# Mutations in a minibinder against a Deinococcus DinB family protein

The target was a DinB family protein from Deinococcus.

Target sequence: MIQPEKPSGTLNLVWRTNAEVNDRLLAHLTPEMLPAVTPGGGFLVAQHLAHMAEVTKCWTSLLDQDAVRDVPDLYETQAQEFVAETDLSRTWEVLGRTRNATWQALQEARGVGNLPHAPTAQFLTHLLVHDAHHRGQILLALKVSGHPLPADEALWAPWRDAR

Starting binder: MSRRERLIREIERRSKRLEELLKEASKTKNSGQVEYLFEAFKELFRKLFKKNHGKHHKGKNKINIEDLSEDDLEIILRFLKMFIIHAKNQW

The predicted pose of the binder on its target:
């Protein structure tokens, strides 16, 4: 029987660092920024945030549905429209709960042979890259809409300073 | 209406919505990527059914939604919502 590897201390650091970067972005955002749109018919900032949480919840549910069952959704699909949460405090809370649910699900999913992205590092890297993709689009939406961007180092220092 | 019946109706509604979005997306440069997401969804859907139900359709790989647990239905609905979002925005 293949014995699954426990997530390493390095993987925990990477996951927490990604969460720190999300927290710094959320701390910068204001309600007035949420309707800013990524050029080319892209998402609103609020939709990017909701989508980041939903994608993470989807993949985590394959590991452990109970870990995500009670984490609220950040969006509604009313009249076939994608309507995202607009309360930043709720968005921040749900993203944090989703991040924690993923780590807990990995700790409990010792039989990782059914993971779509085995090994564990590949699973987490996919979700990390997805977050980074949408953070970049959020920053682009802010820039073209005339909103202030985070300080140059705010979103990058955590990667250099991670301990 | 039972919770199970609500889940099935939501899955049917969103499956129809996804088909509409994929049809519209096929008219653009990104149709191949949207088709990839749809094929990934079908494969995931098949794996969930196979994992929980085996080959219960008498030698066919056809999936009977009535044989799925509510947990399976919740997972399917969550992925449908995610795929609809991708199909609308193409990234």
């Amino acid at each position: 029987m293949i014995q699954p590897e426990k997530p390493s201390g390095t993987l925990n650091l990477v996951w927490r660092t990604n969460a720190e970067v999300n927290d710094r972005l959320l701390a910068h955002l204001t309600p007035e920024m949420l309707p800013a749109v990524t050029p080319g018919g892209g998402f609103l900032v609020a939709q990017h945030l909701a989508h980041m949480a939903e994608v993470t919840k989807c993949w985590t549910s394959l590991l452990d549905q109970d870990a995500v069952r009670d984490v609220p959704d950040l969006y509604e699909t009313q009249a076939q429209e994608f309507v995202a949460e607009t309360d930043l405090s709720r968005t921040w809370e749900v993203l944090g709960r989703t991040r924690n649910a993923t780590w807990q699900a990995l700790q409990e999913a010792r039989g990782v042979g059914n993971l779509p992205h085995a090994p564990t590092a590949q699973f987490l890297t996919h979700l990390l890259v997805h977050d980074a993709h949408h953070r970049g689009q959020i920053l682009l939406a802010l820039k073209v809409s005339g909103h202030p961007l985070p300080a140059d180092e705010a979103l990058w220092a955590p990667w250099r300073d991670a301990r | 209406m039972s919770r199970r019946e609500r889940l099935i109706r939501e899955i049917e509604r969103r499956s129809k919505r996804l088909e509409e979005l994929l049809k519209e997306a096929s008219k653009t440069k990104n149709s191949g990527q949207v088709e990839y997401l749809f094929e990934a969804f079908k494969e995931l859907f098949r794996k969930l059914f196979k994992k929980n139900h085996g080959k219960h359709h008498k030698g066919k790989n056809k999936i009977n939604i009535e044989d799925l647990s509510e947990d399976d239905l919740e997972i399917i609905l969550r992925f449908l919502k995610m795929f609809i979002i991708h199909a609308k925005n193409q990234w």

Each effect reported here rests on a computed assessment of a predicted interface; neither structures nor outcomes were measured.

## Trial 1: Asp71 to Phe

Mutating Asp71 to Phe in the binder's third helix gave a design that ranked lower than the start, which remained the incumbent (the best design so far). Asp71 had formed a salt bridge with target Arg69, which a neutral ring cannot do. Losing that pairing may explain the drop, but the mutant could not be placed reliably on the target.

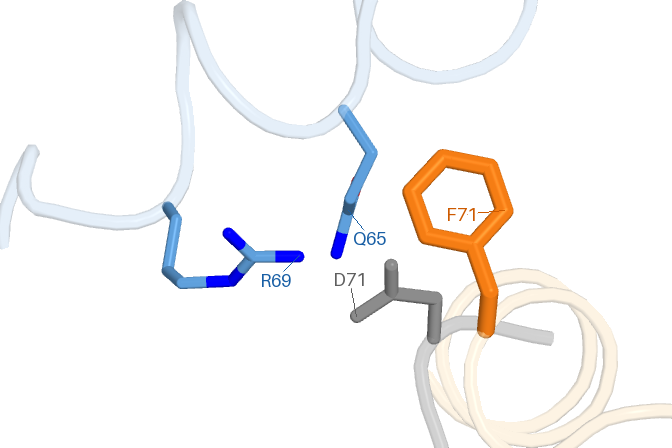
Binder Asp71 to Phe, with the old side chain in gray, the new one in orange, and target Gln65 and Arg69 in blue. These views use one predicted model apiece and draw its polar contacts as dashes; the text goes by what most predictions agree on, which may be fewer bonds.

## Trial 2: Arg78 to Asn and Met82 to Ala

Together, Arg78 to Asn and Met82 to Ala in helix 3 were predicted to be very harmful. Arg78 had lain against target Lys57 and Cys58 and paired with target Asp73, while Met82 had covered target Val55 and Cys58. The shorter side chains probably left this surface bare, although no dependable complex emerged and neither mutation could be blamed alone.

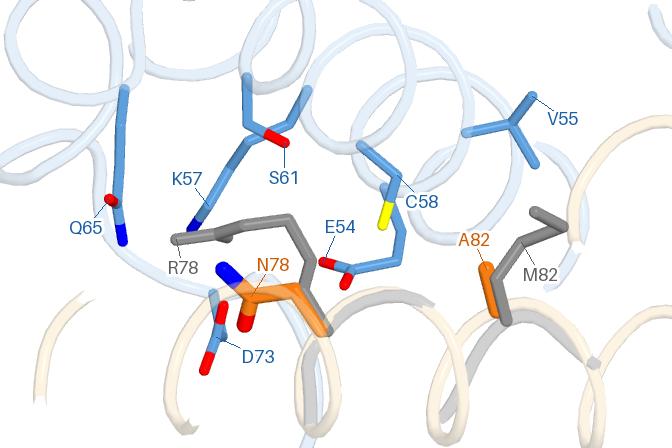
Binder Arg78 to Asn and Met82 to Ala, with target residues including Val55, Lys57, Cys58 and Asp73.

## Trial 3: Asn89 to Glu

Asn89 to Glu, in the binder's C-terminal loop, ranked about level with the incumbent and was not retained. Both side chains rested on target Phe43. Elsewhere, binder Lys47 gained a hydrogen bond to the backbone of target Leu62, without evident benefit.

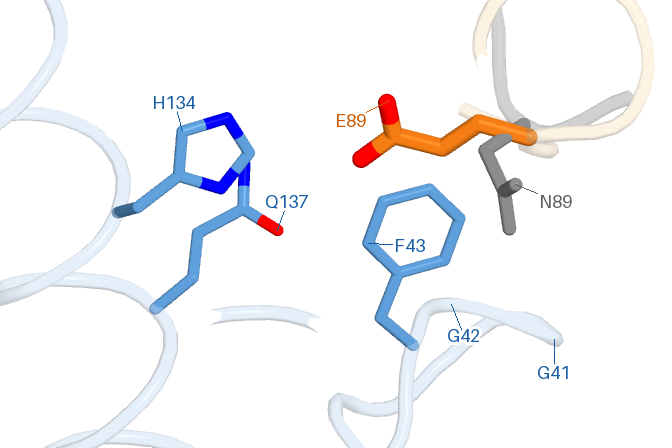
Binder Asn89 to Glu, with target Gly41, Gly42, Phe43, His134 and Gln137.

## Trial 4: Lys47 to Ile and Lys51 to Arg

The design carrying Lys47 to Ile and Lys51 to Arg in helix 2 ranked higher and became the incumbent. Neither lysine had held a steady contact. Ile47 now nestled against target Leu62, Asn114 and Pro116, whereas Arg51 only grazed the first two. Binder Glu43 also gained a hydrogen bond to the backbone of target His117, and binder Ile75 met target Ser61 and Leu62. A branched hydrocarbon plausibly suited the leucine and proline patch, but this trial did not separate the two mutations.

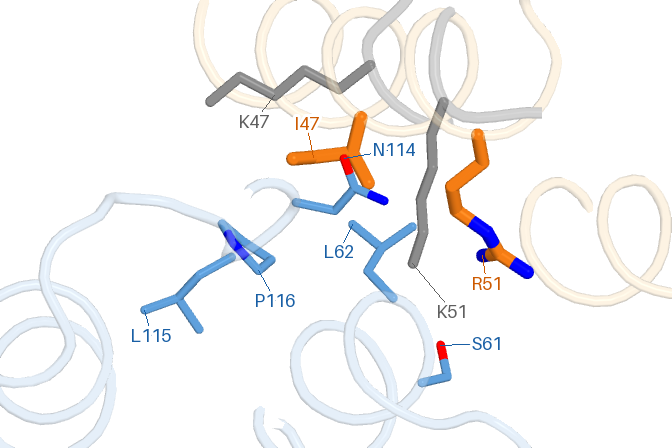
Binder Lys47 to Ile and Lys51 to Arg, with the old binder overlaid on the new pose beside target Ser61, Leu62, Asn114, Leu115 and Pro116.

## Trial 5: Gln90 to Tyr

Gln90 to Tyr, in the terminal loop, was predicted to be harmless but was not carried forward. A glancing contact with target Gly40 and Gly41 gave way to an equally faint one with target His133, suggesting that the ring found little surface to bury.

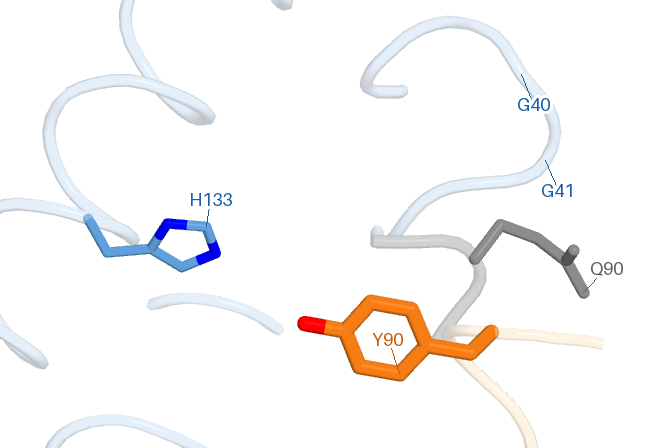
Binder Gln90 to Tyr, with target Gly40, Gly41 and His133.

## Trial 6: Arg78 to Lys

With Arg78 changed to Lys, the binder ranked worse. Arginine had packed against target Lys57 and Cys58, despite sharing the former's positive charge, and lysine kept only the Cys58 contact. The reach and flat guanidinium group of arginine apparently mattered more than any relief from repulsion.

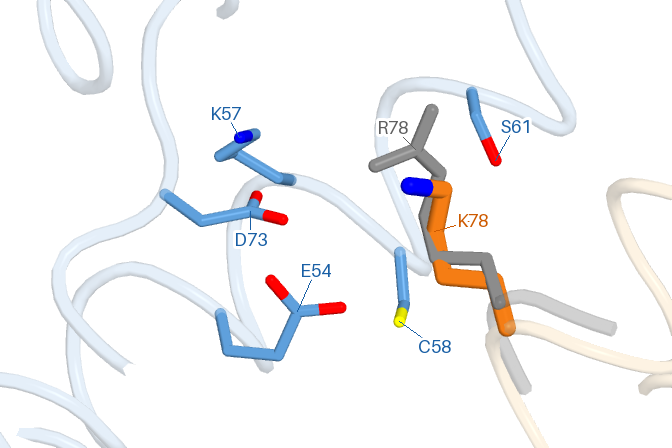
Binder Arg78 to Lys, with target Glu54, Lys57, Cys58, Ser61 and Asp73.

## Trial 7: Ala40 to Gln

Ala40 to Gln in helix 2 left the ranking essentially unchanged, and alanine stayed. Both residues touched target Trp59, so the site seemed to accommodate a longer, polar side chain without profiting from it.

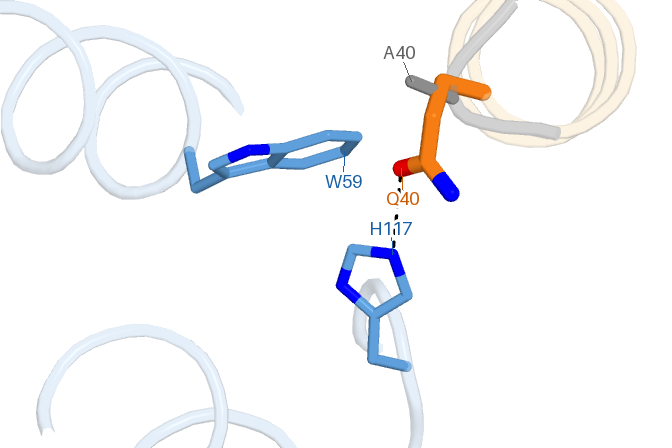
Binder Ala40 to Gln, with target Trp59 and His117.

## Trial 8: Ile75 to Tyr

Ile75 to Tyr in helix 3 ranked far lower. Tyrosine retained isoleucine's contacts with target Ser61, Leu62 and Gln65, and added a hydrogen bond to the Ser61 backbone. In helix 2, however, binder Glu43 lost its bond to target His117, and binder Leu44 came away from target Leu62. The bulky ring may have wedged the neighbouring helix off the target, at a cost that one new bond could not repay.

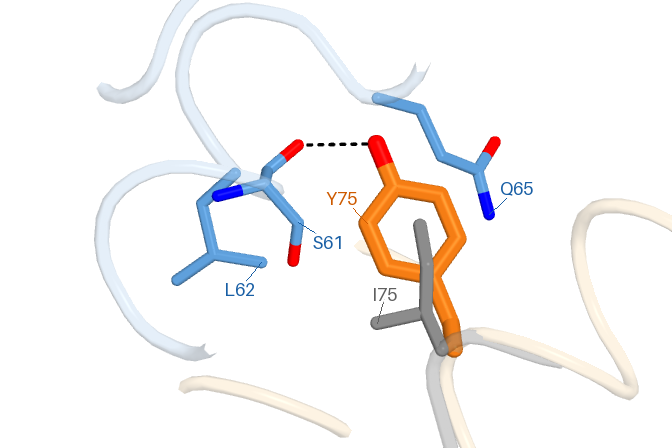
Binder Ile75 to Tyr, with target Ser61, Leu62 and Gln65.

## Trial 9: Ile84 to His

Changing Ile84 to His in helix 3 was predicted to be neutral, and the incumbent stood. Isoleucine had merely brushed target Glu81, and histidine did the same to target Gln80, consistent with a peripheral position.

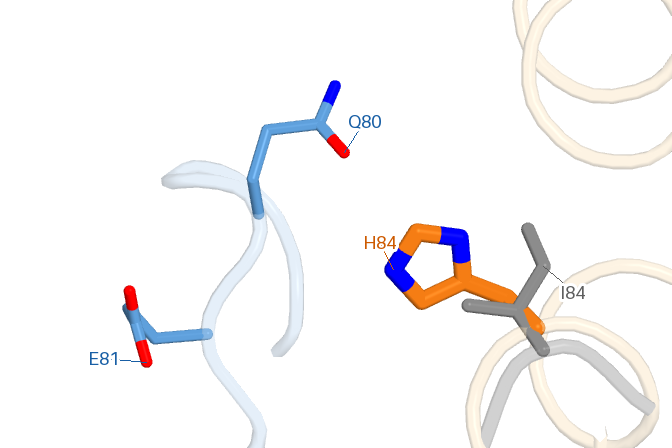
Binder Ile84 to His, with target Gln80 and Glu81.

## Trial 10: Glu43 to Met and Ile47 to Met

The combination of Glu43 to Met and Ile47 to Met ranked worse. Met43 stayed against target Trp59 but lost target His117, including the backbone hydrogen bond. Met47 kept target Leu62 while giving up Asn114 and Pro116. Both mutations thus withdrew contacts from the same target loop, and either or both could have caused the decline.

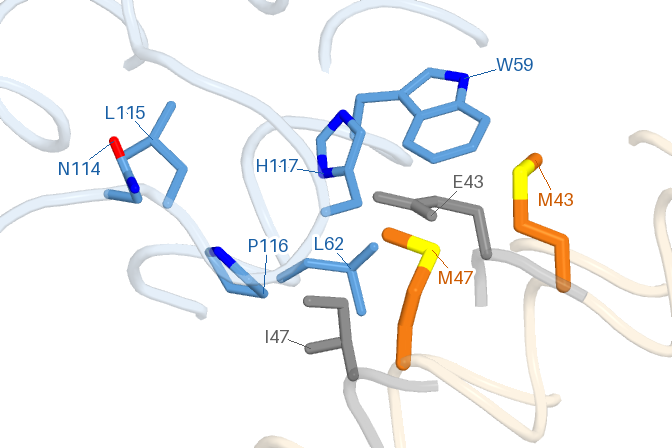
Binder Glu43 to Met and Ile47 to Met, with target residues including Trp59, Leu62, Asn114, Pro116 and His117.

## Trial 11: Ile47 to Arg

Ile47 to Arg was predicted to be harmful. Isoleucine's packing against target Leu62, Asn114 and Pro116 disappeared, and arginine, like the original lysine, found no stable partner. Binder Ala40 also left target Trp59, and binder Glu43 lost its bond to target His117. With Arg51 still present, this showed that Ile47 mattered in its own right, probably because a compact nonpolar group fitted the patch better than a long, flexible chain.

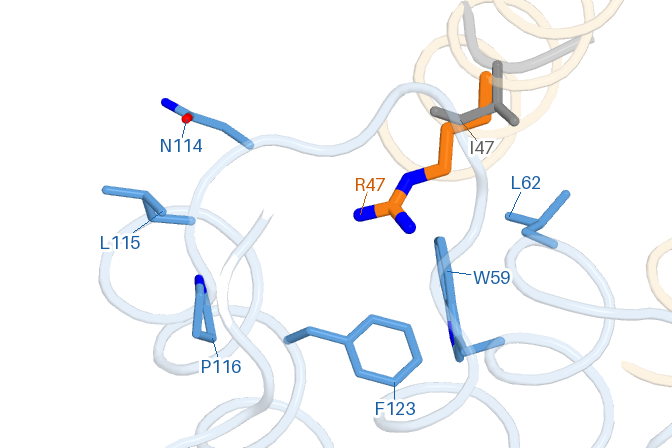
Binder Ile47 to Arg, with target residues including Trp59, Leu62, Asn114 and Pro116.

## Trial 12: Phe79 to Asn and Met82 to His

The binder ranked far worse with Phe79 changed to Asn and Met82 to His. In helix 3, Phe79 had covered target Cys58, Trp59 and Leu62, and Met82 had lain along target Glu54, Val55 and Cys58. Polar replacements presumably suited this largely hydrophobic stretch poorly. The mutant's placement was too uncertain to assign new contacts, and each mutation's share remained unknown.

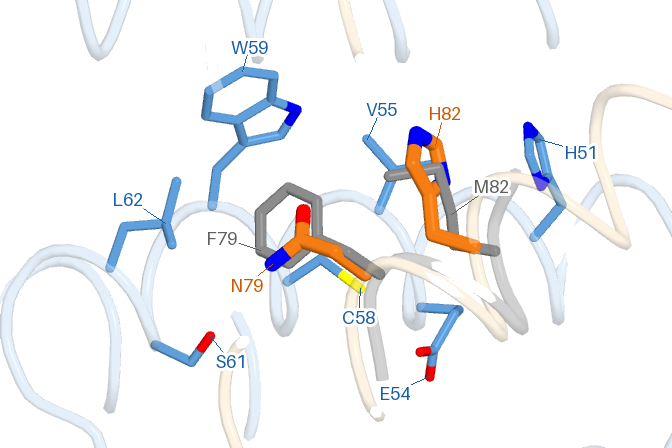
Binder Phe79 to Asn and Met82 to His, with target residues including Glu54, Val55, Cys58, Trp59 and Leu62.

## Trial 13: Ile85 to His

Ile85 to His in helix 3 ranked better and joined Ile47 and Arg51 in the incumbent. Isoleucine had contacted target Phe43, His51, Tyr75 and Phe82. Histidine kept the last two and hydrogen bonded to target Glu54, suggesting that its polar ring suited both the aromatic residues and the carboxylate.

Elsewhere, binder Arg78 gained a hydrogen bond to target Ser61, binder Asn89 gained one to the backbone of target Phe43, and binder Met82 reached target His51. The bond between binder Arg14 and target Thr77 was lost.

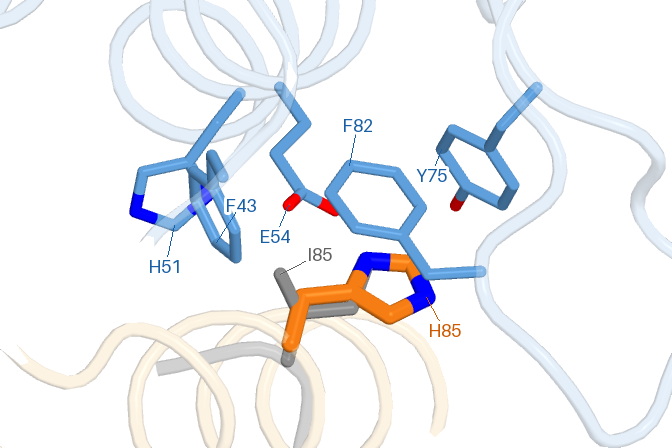
Binder Ile85 to His, with target Phe43, His51, Glu54, Tyr75 and Phe82.

## Trial 14: Leu48 to Tyr

Leu48 to Tyr in helix 2 ranked lower. Leucine had only skimmed target Leu62, and tyrosine made no lasting contact, which alone explained little. The cost may have been indirect, since binder Tyr36 lost a hydrogen bond to target His126, and binder Ala40 and Glu43 separated from target Trp59 and Pro116, respectively.

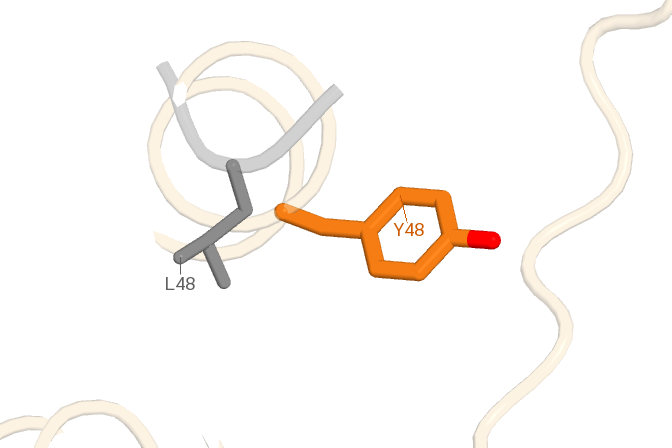
Binder Leu48 to Tyr, with the old binder overlaid on the new pose and no target residue near enough to draw.

## Trial 15: His85 to Arg

Mutating His85 to Arg was predicted to be harmful. Arginine turned the hydrogen bond with target Glu54 into a salt bridge and still touched target Phe82, but it lost target Tyr75. Binder Met82 also parted from target His51, and binder Lys88 lost its salt bridge with target Glu81. The fit of the compact ring seemed to count for more than a charge pair.

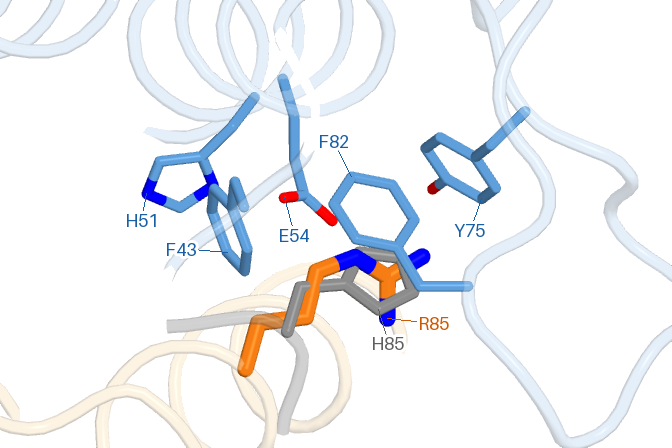
Binder His85 to Arg, with target Phe43, His51, Glu54, Tyr75 and Phe82.

## The final design and the target's preferences

The best design combined Lys47 to Ile, Lys51 to Arg and Ile85 to His. It ranked far higher than the start, and its interface was predicted with confidence.

Final binder: MSRRERLIREIERRSKRLEELLKEASKTKNSGQVEYLFEAFKELFRILFKRNHGKHHKGKNKINIEDLSEDDLEIILRFLKMFIHHAKNQW

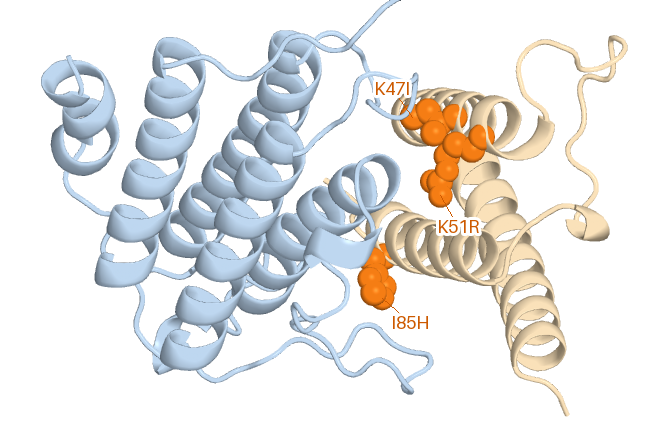
The final complex, with the target in pale blue, the binder in pale orange and the side chains that differ from the start as orange spheres.

The predictions favored a hydrophobic centre on binder helix 3, with Ile75, Phe79 and Met82 lying along the target helix that bears Val55, Cys58, Trp59 and Leu62. Around it, they favored Asp71 opposite target Arg69, arginine over lysine at binder position 78, and histidine at position 85 beside target Glu54, Tyr75 and Phe82. On helix 2, they preferred the compact, nonpolar Ile47 against target Leu62 and Pro116, accompanied by binder Glu43 bonding to the backbone of target His117.

They argued against shortening binder residues 78 and 82 together, making 79 and 82 both polar, placing arginine at 47 or 85, and introducing tyrosine at 48 or 75. The mutations tried at 40, 84, 89 and 90 made little difference. Overall, the predictions favored a new polar bond only when both binder helices stayed seated on the target.